Biochemist: The target is a response regulator transcription factor from a Chloroflexota bacterium, possibly just one domain: MRIVVADGNRATRYGVSAALRDEPDMAIVGEAEDGYAAIRLAQDLRPDVLVVDLSLARIRGLDVIRELAAALPQIRILVFSNETRLRADAFREGAAAFVTKDSREEKLLSEIRRVTAPTHSSASIVGRAMQP
The starting minibinder is: MRRLSPEEIVDRAIELLDELREVVREGASYEPVRELLEKLEELRSKIPEEAIRDFDSAFWFSDRVARRFRR

Predicted starting complex, target first:
Amino acid sequence: MRIVVADGNRATRYGVSAALRDEPDMAIVGEAEDGYAAIRLAQDLRPDVLVVDLSLARIRGLDVIRELAAALPQIRILVFSNETRLRADAFREGAAAFVTKDSREEKLLSEIRRVTAPTHSSASIVGRAMQP
Amino acid sequence: MRRLSPEEIVDRAIELLDELREVVREGASYEPVRELLEKLEELRSKIPEEAIRDFDSAFWFSDRVARRFRR
Repeated sequence: MRIVVADGNRATRYGVSAALRDEPDMAIVGEAEDGYAAIRLAQDLRPDVLVVDLSLARIRGLDVIRELAAALPQIRILVFSNETRLRADAFREGAAAFVTKDSREEKLLSEIRRVTAPTHSSASIVGRAMQP
Repeated sequence: MRRLSPEEIVDRAIELLDELREVVREGASYEPVRELLEKLEELRSKIPEEAIRDFDSAFWFSDRVARRFRR
């Protein structure tokens, strides 16, 4: 899985990058500090997952979600934010998951894997029977 | 001694975290790892309570290392 992390907070980018680096199925392909860079990297790199903060400068996180959901719907958008009041809005705009920043490391990793897993439509039923 | 901003605390913590990753990767003994974990906990304790939620992810690696040594 190819992942872009978009957050203005250096501590957050460091921690998420370190957590993903230790996972053999995950790779960080870019980091963005604001909403403009987040959109540009998503367009240029076409990641599997965008991990995005809602408080991005220049272009707000909800607007990043809306833009990318329309333009690049194959990108799974995971919100990583403590702005829980915006949870419903984030899903309305096209987010696939919402994880709070005070969550445990394992929660972020499991949600990244969940949103990139094959869907549970007809193909999923076969896949589930073949996976442990 | 002056008060450290949350950003200065994070900068120092990242330096120690990078050193911890190197020491663990090299298979270092318990004592260098313990010393780094203690320094990291001291820095973490200086983060204001209302801000600490924004910084938790930075310390995920050191928490994982600490759990390994307590086993």

Structural biologist: All structures and outcomes here are computed predictions, not measurements.

Biochemist: The first mutant changes the binder's Arg67 to Met. That would impair recognition of the target: true?

Structural biologist: Not true; predicted recognition stays steady. Arg67, in helix 3, forms a salt bridge with target Glu106 but also sits near the like-charged Arg104. Met makes no steady contact, so perhaps losing an attraction and a repulsion evens out. The starting design remains our reference, the best so far.

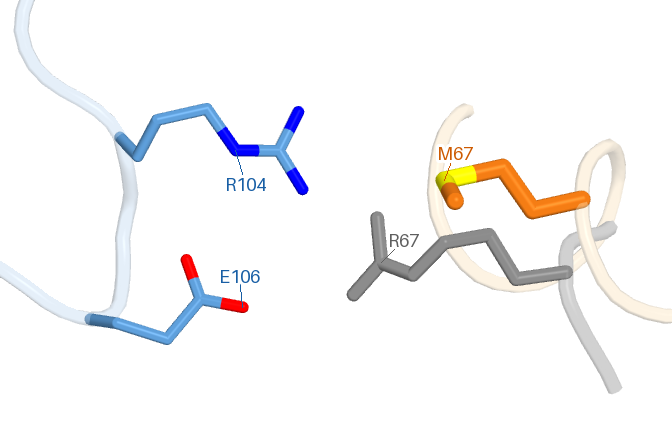
Arg67 to Met near target Arg104 and Glu106, with the old side chain gray, the new one orange and target residues blue. Dashes in these pictures mark polar contacts in a single prediction; only those that persist from model to model count as bonds in the text.

Biochemist: With Asp11 to Phe and Arg64 to Phe, is binding tighter or looser?

Structural biologist: Much looser, by prediction. Asp11 in helix 1 pairs with target Arg10, and Arg64 in helix 3 with target Asp22 and Glu105. Phe cannot form those salt bridges, and no reliable pose emerges. Either loss could be responsible.

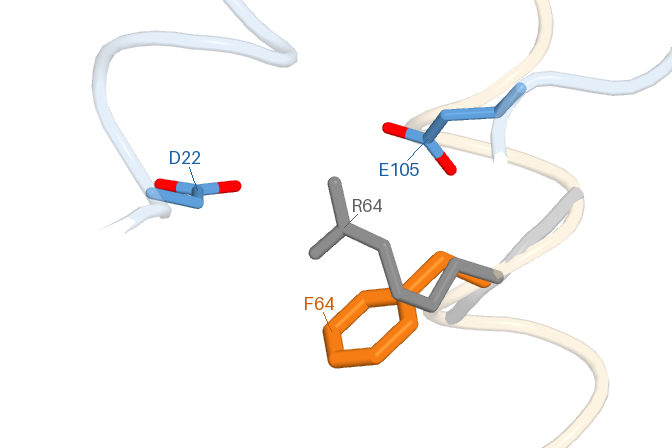
Arg64 to Phe, overlaid on the reference pose, near target Asp22 and Glu105.

Biochemist: Would Arg53 to Glu with Trp60 to Phe strengthen binding?

Structural biologist: No, it is predicted to weaken sharply. In helix 3, Arg53 pairs with target Asp102, which Glu might repel. Trp60 lies against target Ala19, Phe80, Arg104, Glu105 and Leu108, a patch Phe may fill differently. The mutant's placement is too uncertain to say more.

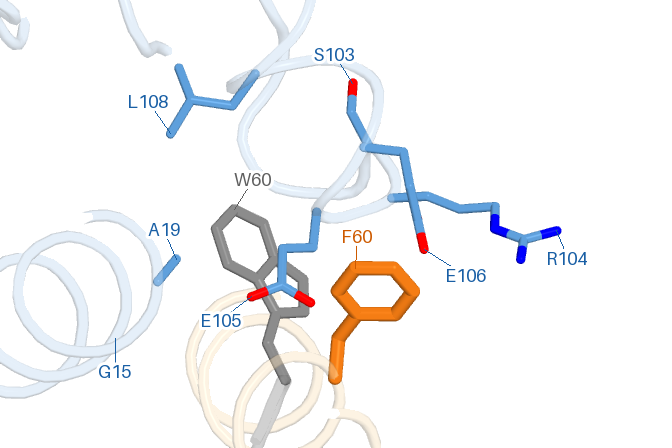
Trp60 to Phe, overlaid on the reference pose, near target Ala19, Glu105 and Leu108.

Biochemist: How would Phe55 to His with Trp60 to Met fare?

Structural biologist: Likely far worse than the reference, with no dependable pose. Phe55 in helix 3 rests on target Ala11, whose methyl group may suit polar His poorly. But Trp60's broad contact changes too, so the blame cannot be divided.

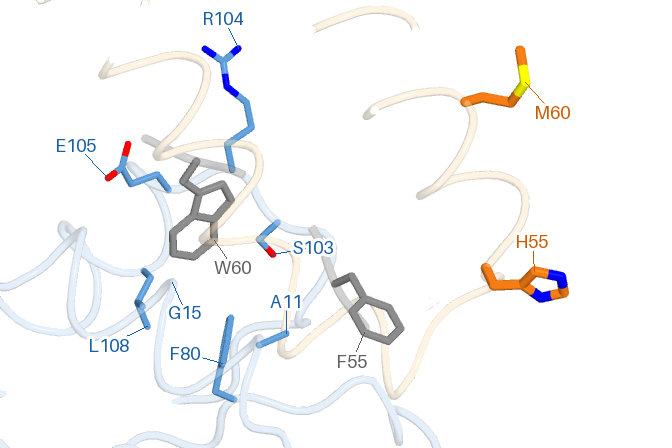
Phe55 to His and Trp60 to Met, overlaid on the reference pose, near target Ala11 and Phe80.

Biochemist: Trp60 to Asp with Arg64 to His would impair recognition. True?

Structural biologist: True, severely so in the prediction, which finds no convincing docking. Asp would bring negative charge to a partly hydrophobic patch beside target Glu105, while short, mostly neutral His is unlikely to preserve Arg64's salt bridges.

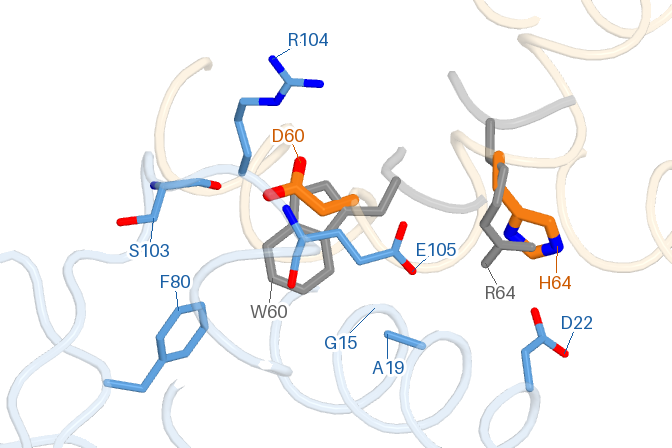
Trp60 to Asp and Arg64 to His, overlaid on the reference pose, near target Asp22, Phe80 and Glu105.

Biochemist: Tighter or looser with Leu17 to Arg and Arg21 to Val, both in helix 1?

Structural biologist: Predicted to be far looser. Leu17 leans on target Tyr14, and the binder's Arg21 pairs with target Asp22. The edits put charge into a hydrophobic contact and remove a polar link; either might explain why no clear pose remains.

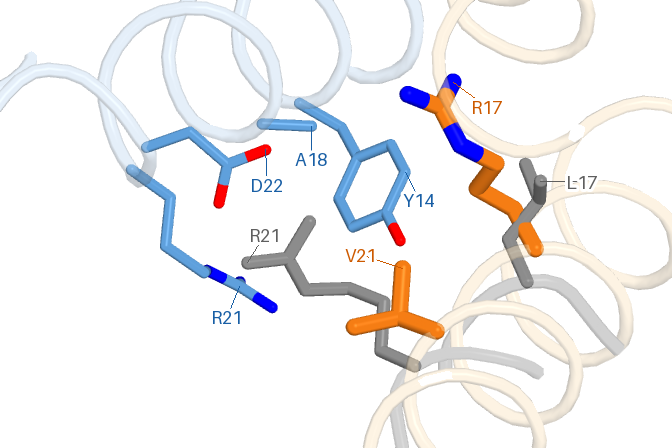
Leu17 to Arg and Arg21 to Val near target Tyr14 and Asp22.

Biochemist: Would binding get stronger with Arg53 to Gln?

Structural biologist: No, predicted binding stays about the same. Gln gives up the salt bridge to target Asp102 and the contact with target Asn82, but still touches Asp102. That bridge seems to add little. We keep the reference.

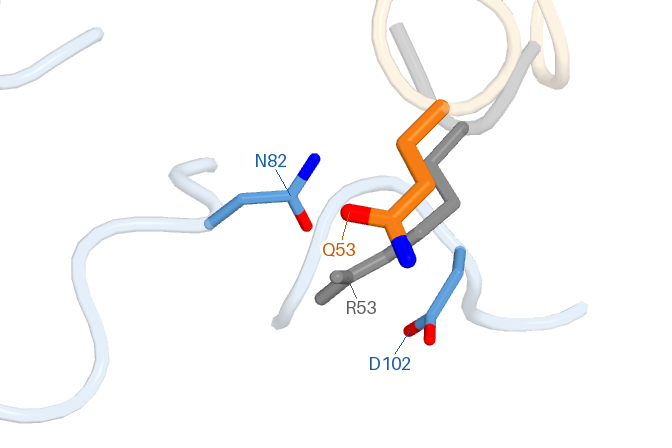
Arg53 to Gln near target Asn82 and Asp102.

Biochemist: How would the binder fare with Arg21 to Tyr?

Structural biologist: Likely better than the reference. The salt bridge to target Asp22 becomes a hydrogen bond, and the ring lies against the target's own Arg21. Tyr plausibly suits both neighbors, keeping a polar link without setting two positive charges close together. This becomes the reference.

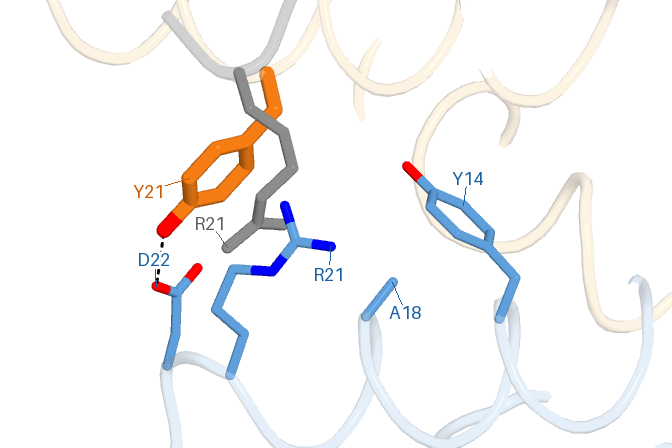
Binder Arg21 to Tyr near target Arg21 and Asp22.

Biochemist: On that reference, Arg53 to Met would impair recognition. True?

Structural biologist: Not true; the prediction holds steady. Met loses the salt bridge to target Asp102 and a backbone hydrogen bond to target Asn82, yet touches both residues. As with Gln, a long neutral side chain seems enough. The reference stands.

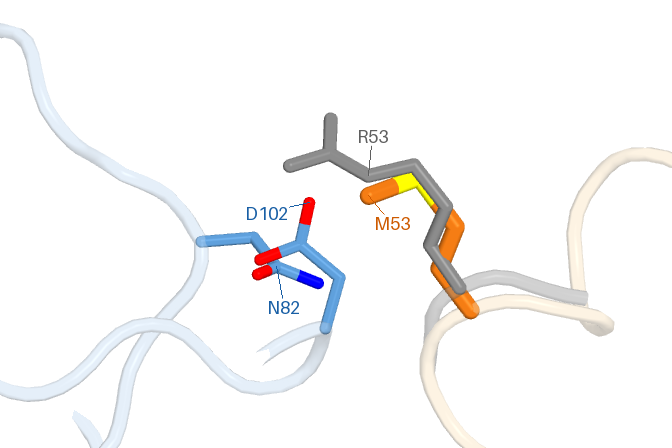
Arg53 to Met near target Asn82 and Asp102.

Biochemist: Is the Asp18 to Met mutant tighter or looser?

Structural biologist: Much looser in the model, and without a trustworthy pose. Asp18, in helix 1, hydrogen-bonds to target Tyr14 and lies against it. Met lacks the carboxylate, so this single edit suggests that the polar contact matters greatly.

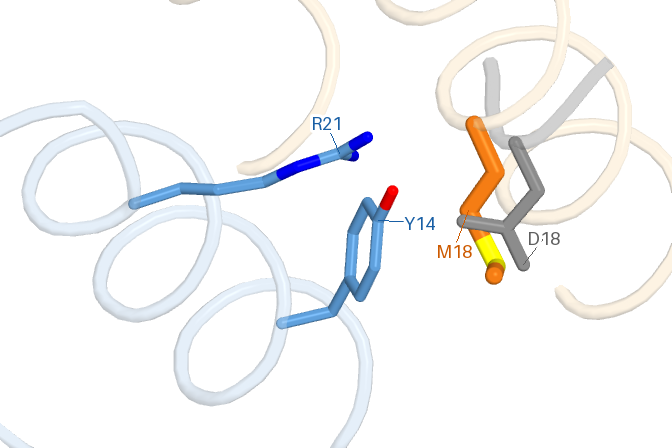
Asp18 to Met near target Tyr14 and Arg21.

Biochemist: Would Asp18 to Ser with Trp60 to Met strengthen binding?

Structural biologist: No, a steep weakening is predicted, with no settled pose. Ser may be too short to replace Asp against target Tyr14, and Met cannot make Trp60's hydrogen bond to the backbone of target Ser103. Given the previous mutant, losing Asp18 might be enough.

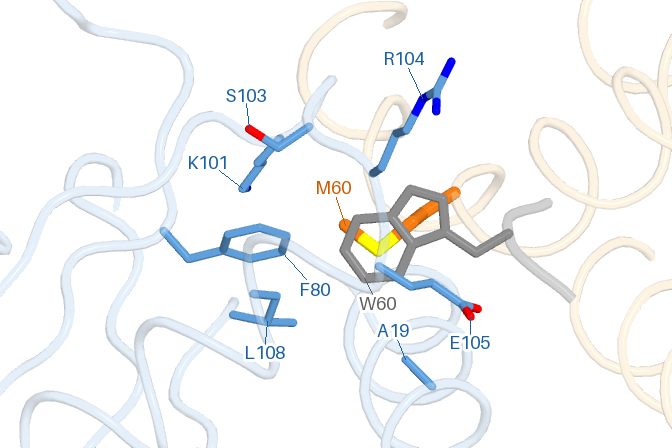
Trp60 to Met near target Phe80, Ser103 and Glu105.

Biochemist: How about Tyr21 to Leu with Trp60 to Phe?

Structural biologist: Likely far worse than the reference. Leu cannot repeat Tyr21's hydrogen bond to target Asp22, nor Phe that of Trp60 to target Ser103. The model cannot place this mutant reliably, and neither edit is isolated.

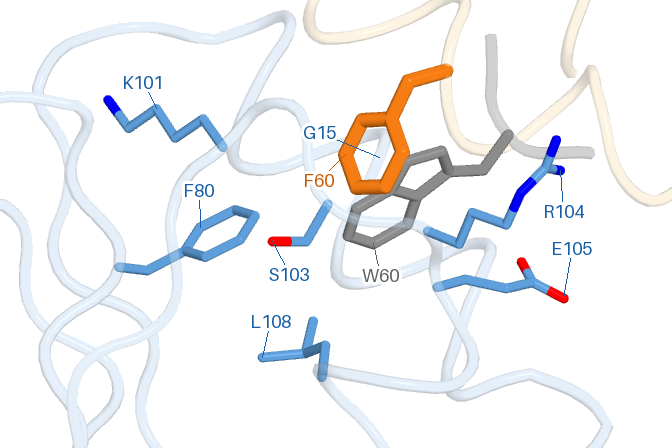
Trp60 to Phe near target Phe80, Ser103 and Leu108.

Biochemist: Leu17 to Phe would impair recognition. True?

Structural biologist: True, predicted recognition falls. Both side chains rest on target Tyr14, so the contacts don't explain it. The larger, rigid ring may simply fit less well.

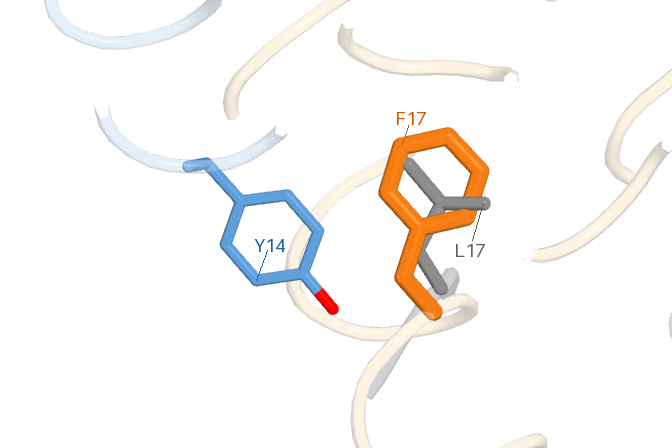
Leu17 to Phe beside target Tyr14.

Biochemist: And Leu17 to Phe with Arg53 to Asn: tighter or looser?

Structural biologist: Looser than the reference, as modelled. Phe17 still meets target Tyr14, while the short Asn53 loses target Asp102 and only grazes Asn82 and Lys101. Binder Asp54 shifts its backbone hydrogen bond from target Asn9 to Thr12, and Val10 replaces Ile14 against target Arg10. Phe17 alone is already unfavorable, so Asn's share is unclear.

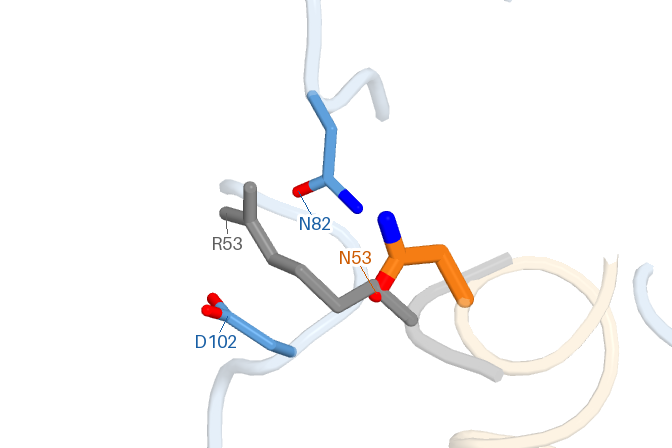
Arg53 to Asn near target Asn82 and Asp102.

Biochemist: Would Asp18 to Tyr make binding stronger?

Structural biologist: No, it is expected to weaken greatly, leaving no credible pose. Tyr can hydrogen-bond, but its bulk probably cannot reproduce Asp's compact contact with target Tyr14. It also removes a negative charge near target Arg21.

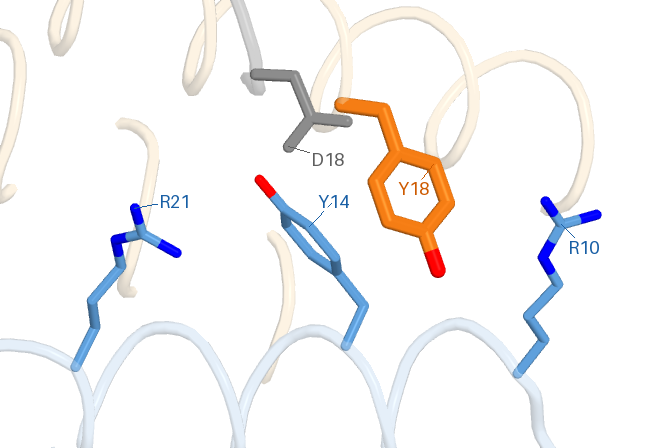
Asp18 to Tyr near target Arg10, Tyr14 and Arg21.

Biochemist: How would Tyr21 to Phe with Asp54 to Pro fare?

Structural biologist: Likely worse than the reference. Phe keeps the ring against target Arg21 but lacks the hydroxyl for target Asp22. In helix 3, Pro54 trades Asp's hydrogen bonds to target Asn9 and Asn82 for a backbone one to Thr12. Either change could carry the cost.

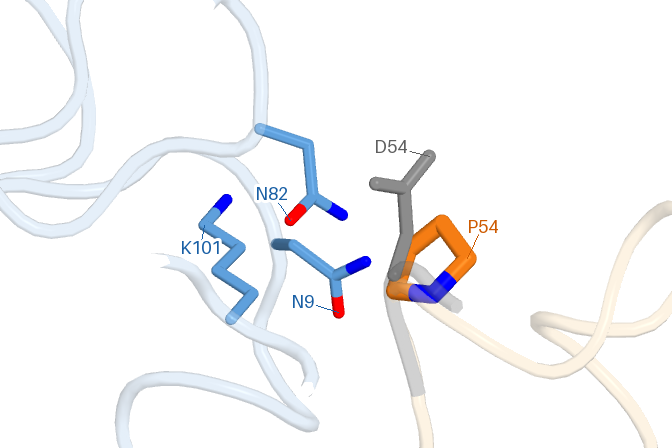
Asp54 to Pro near target Asn9, Asn82 and Lys101.

Biochemist: Asp18 to Arg with Tyr21 to Met would impair recognition. True?

Structural biologist: True, and the predicted loss is large, with no clear docking. Arg18 would replace Tyr14's acidic partner with a positive charge near target Arg21, and Met cannot keep the hydrogen bond to target Asp22. Both plausibly hurt.

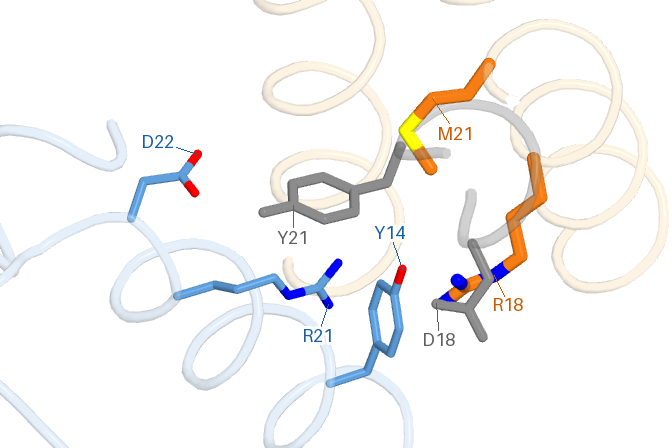
Asp18 to Arg and Tyr21 to Met, overlaid on the reference pose, near target Tyr14, Arg21 and Asp22.

Biochemist: Tighter or looser with Val10 to Leu and Ser57 to Val?

Structural biologist: Tighter, the prediction says. In helix 1, Leu10 keeps target Ala11 and also reaches Arg10. In helix 3, Ser57 touches only target Phe80, whereas Val adds Thr12, Gly15 and Lys101. Binder Glu7 and Asp18 gain salt bridges to target Arg10 and Arg21 respectively, and Tyr21 settles against target Asp22, though Ile14 leaves Arg10. Fuller nonpolar packing probably helps, but the edits share the credit. This is the new reference.

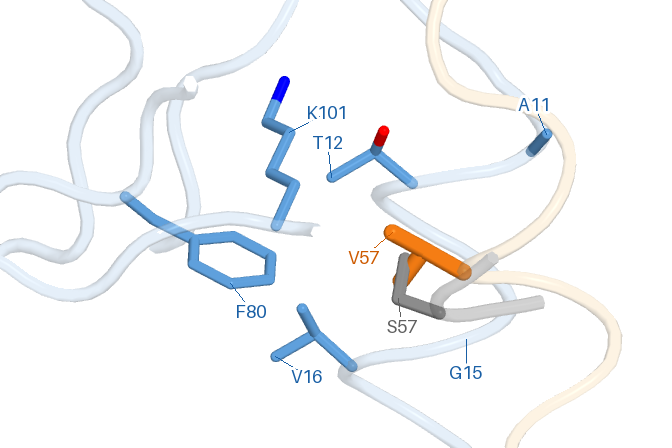
Ser57 to Val near target Thr12, Gly15, Phe80 and Lys101.

Biochemist: Would Phe55 to Leu with Trp60 to Met then strengthen binding?

Structural biologist: Yes, it is predicted to get stronger, so both edits are kept. Leu55 only brushes target Ala11, where Phe rested. Met60 keeps target Phe80 and Glu105 and adds Gly15, but gives up Ala19, Arg104, Leu108 and the Ser103 hydrogen bond. Binder Val57 gains target Ala11 while leaving Gly15 and Lys101. These contacts don't readily explain the gain. Met60 does badly alongside His55 or Ser18 in earlier designs, so its effect may depend on its neighbors.

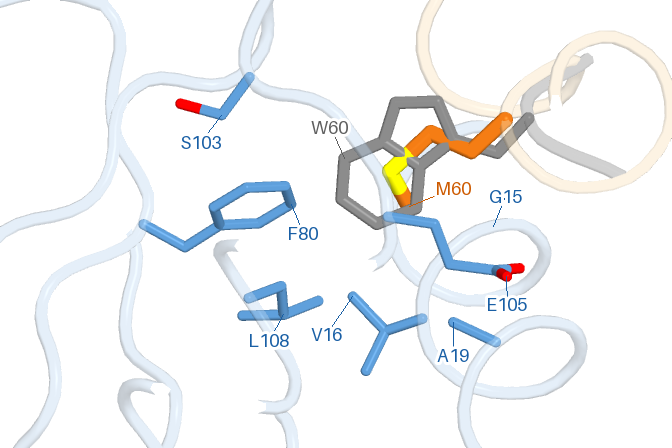
Trp60 to Met near target Gly15, Phe80 and Glu105.

Biochemist: Which design is best overall?

Structural biologist: That last one, carrying Leu10, Tyr21, Leu55, Val57 and Met60. It has a confidently modelled interface and is predicted to bind far better than the start: MRRLSPEEILDRAIELLDELYEVVREGASYEPVRELLEKLEELRSKIPEEAIRDLDVAFMFSDRVARRFRR

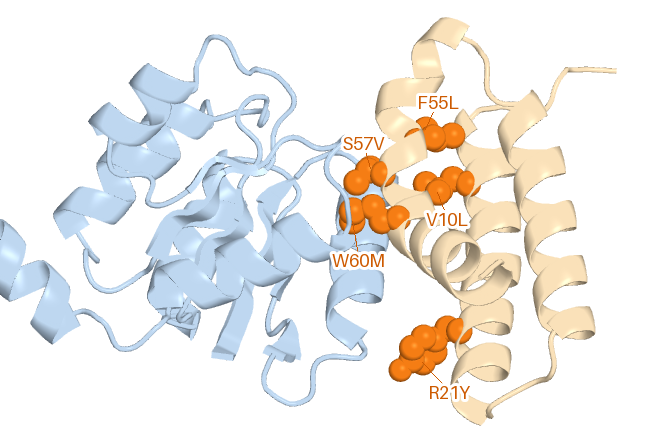
The final complex, with the target pale blue, the binder pale orange and side chains that differ from the start as orange spheres.

Biochemist: So what does this target want from a binder?

Structural biologist: The predictions favor nonpolar packing from two helices, edged with polar contacts. On helix 1, they favor Asp18 for target Tyr14 and Arg21, Leu17 against target Tyr14, and Tyr21 offering a ring to target Arg21 and a hydroxyl to Asp22. Leu10 packs against target Arg10 and Ala11, while the binder's Glu7 and Asp11 pair with that arginine.

On helix 3, they favor Val57, Ala58 and Met60 over the target's Ala11, Thr12, Gly15 and Phe80, although Val57 is supported only together with Leu10, and Met60 with Leu55. Binder Asp54 and Arg64 hold polar links to target Asn9 and Glu105, but neither is tested alone. Position 53 tolerates long neutral side chains, and position 67 tolerates Met.

Above all, the predictions argue against replacing Asp18. They also disfavor Phe at 17 and, less certainly because the edits come in pairs, losing Tyr21's hydroxyl, removing the salt bridges at 11 and 64, or putting Phe or Asp at 60.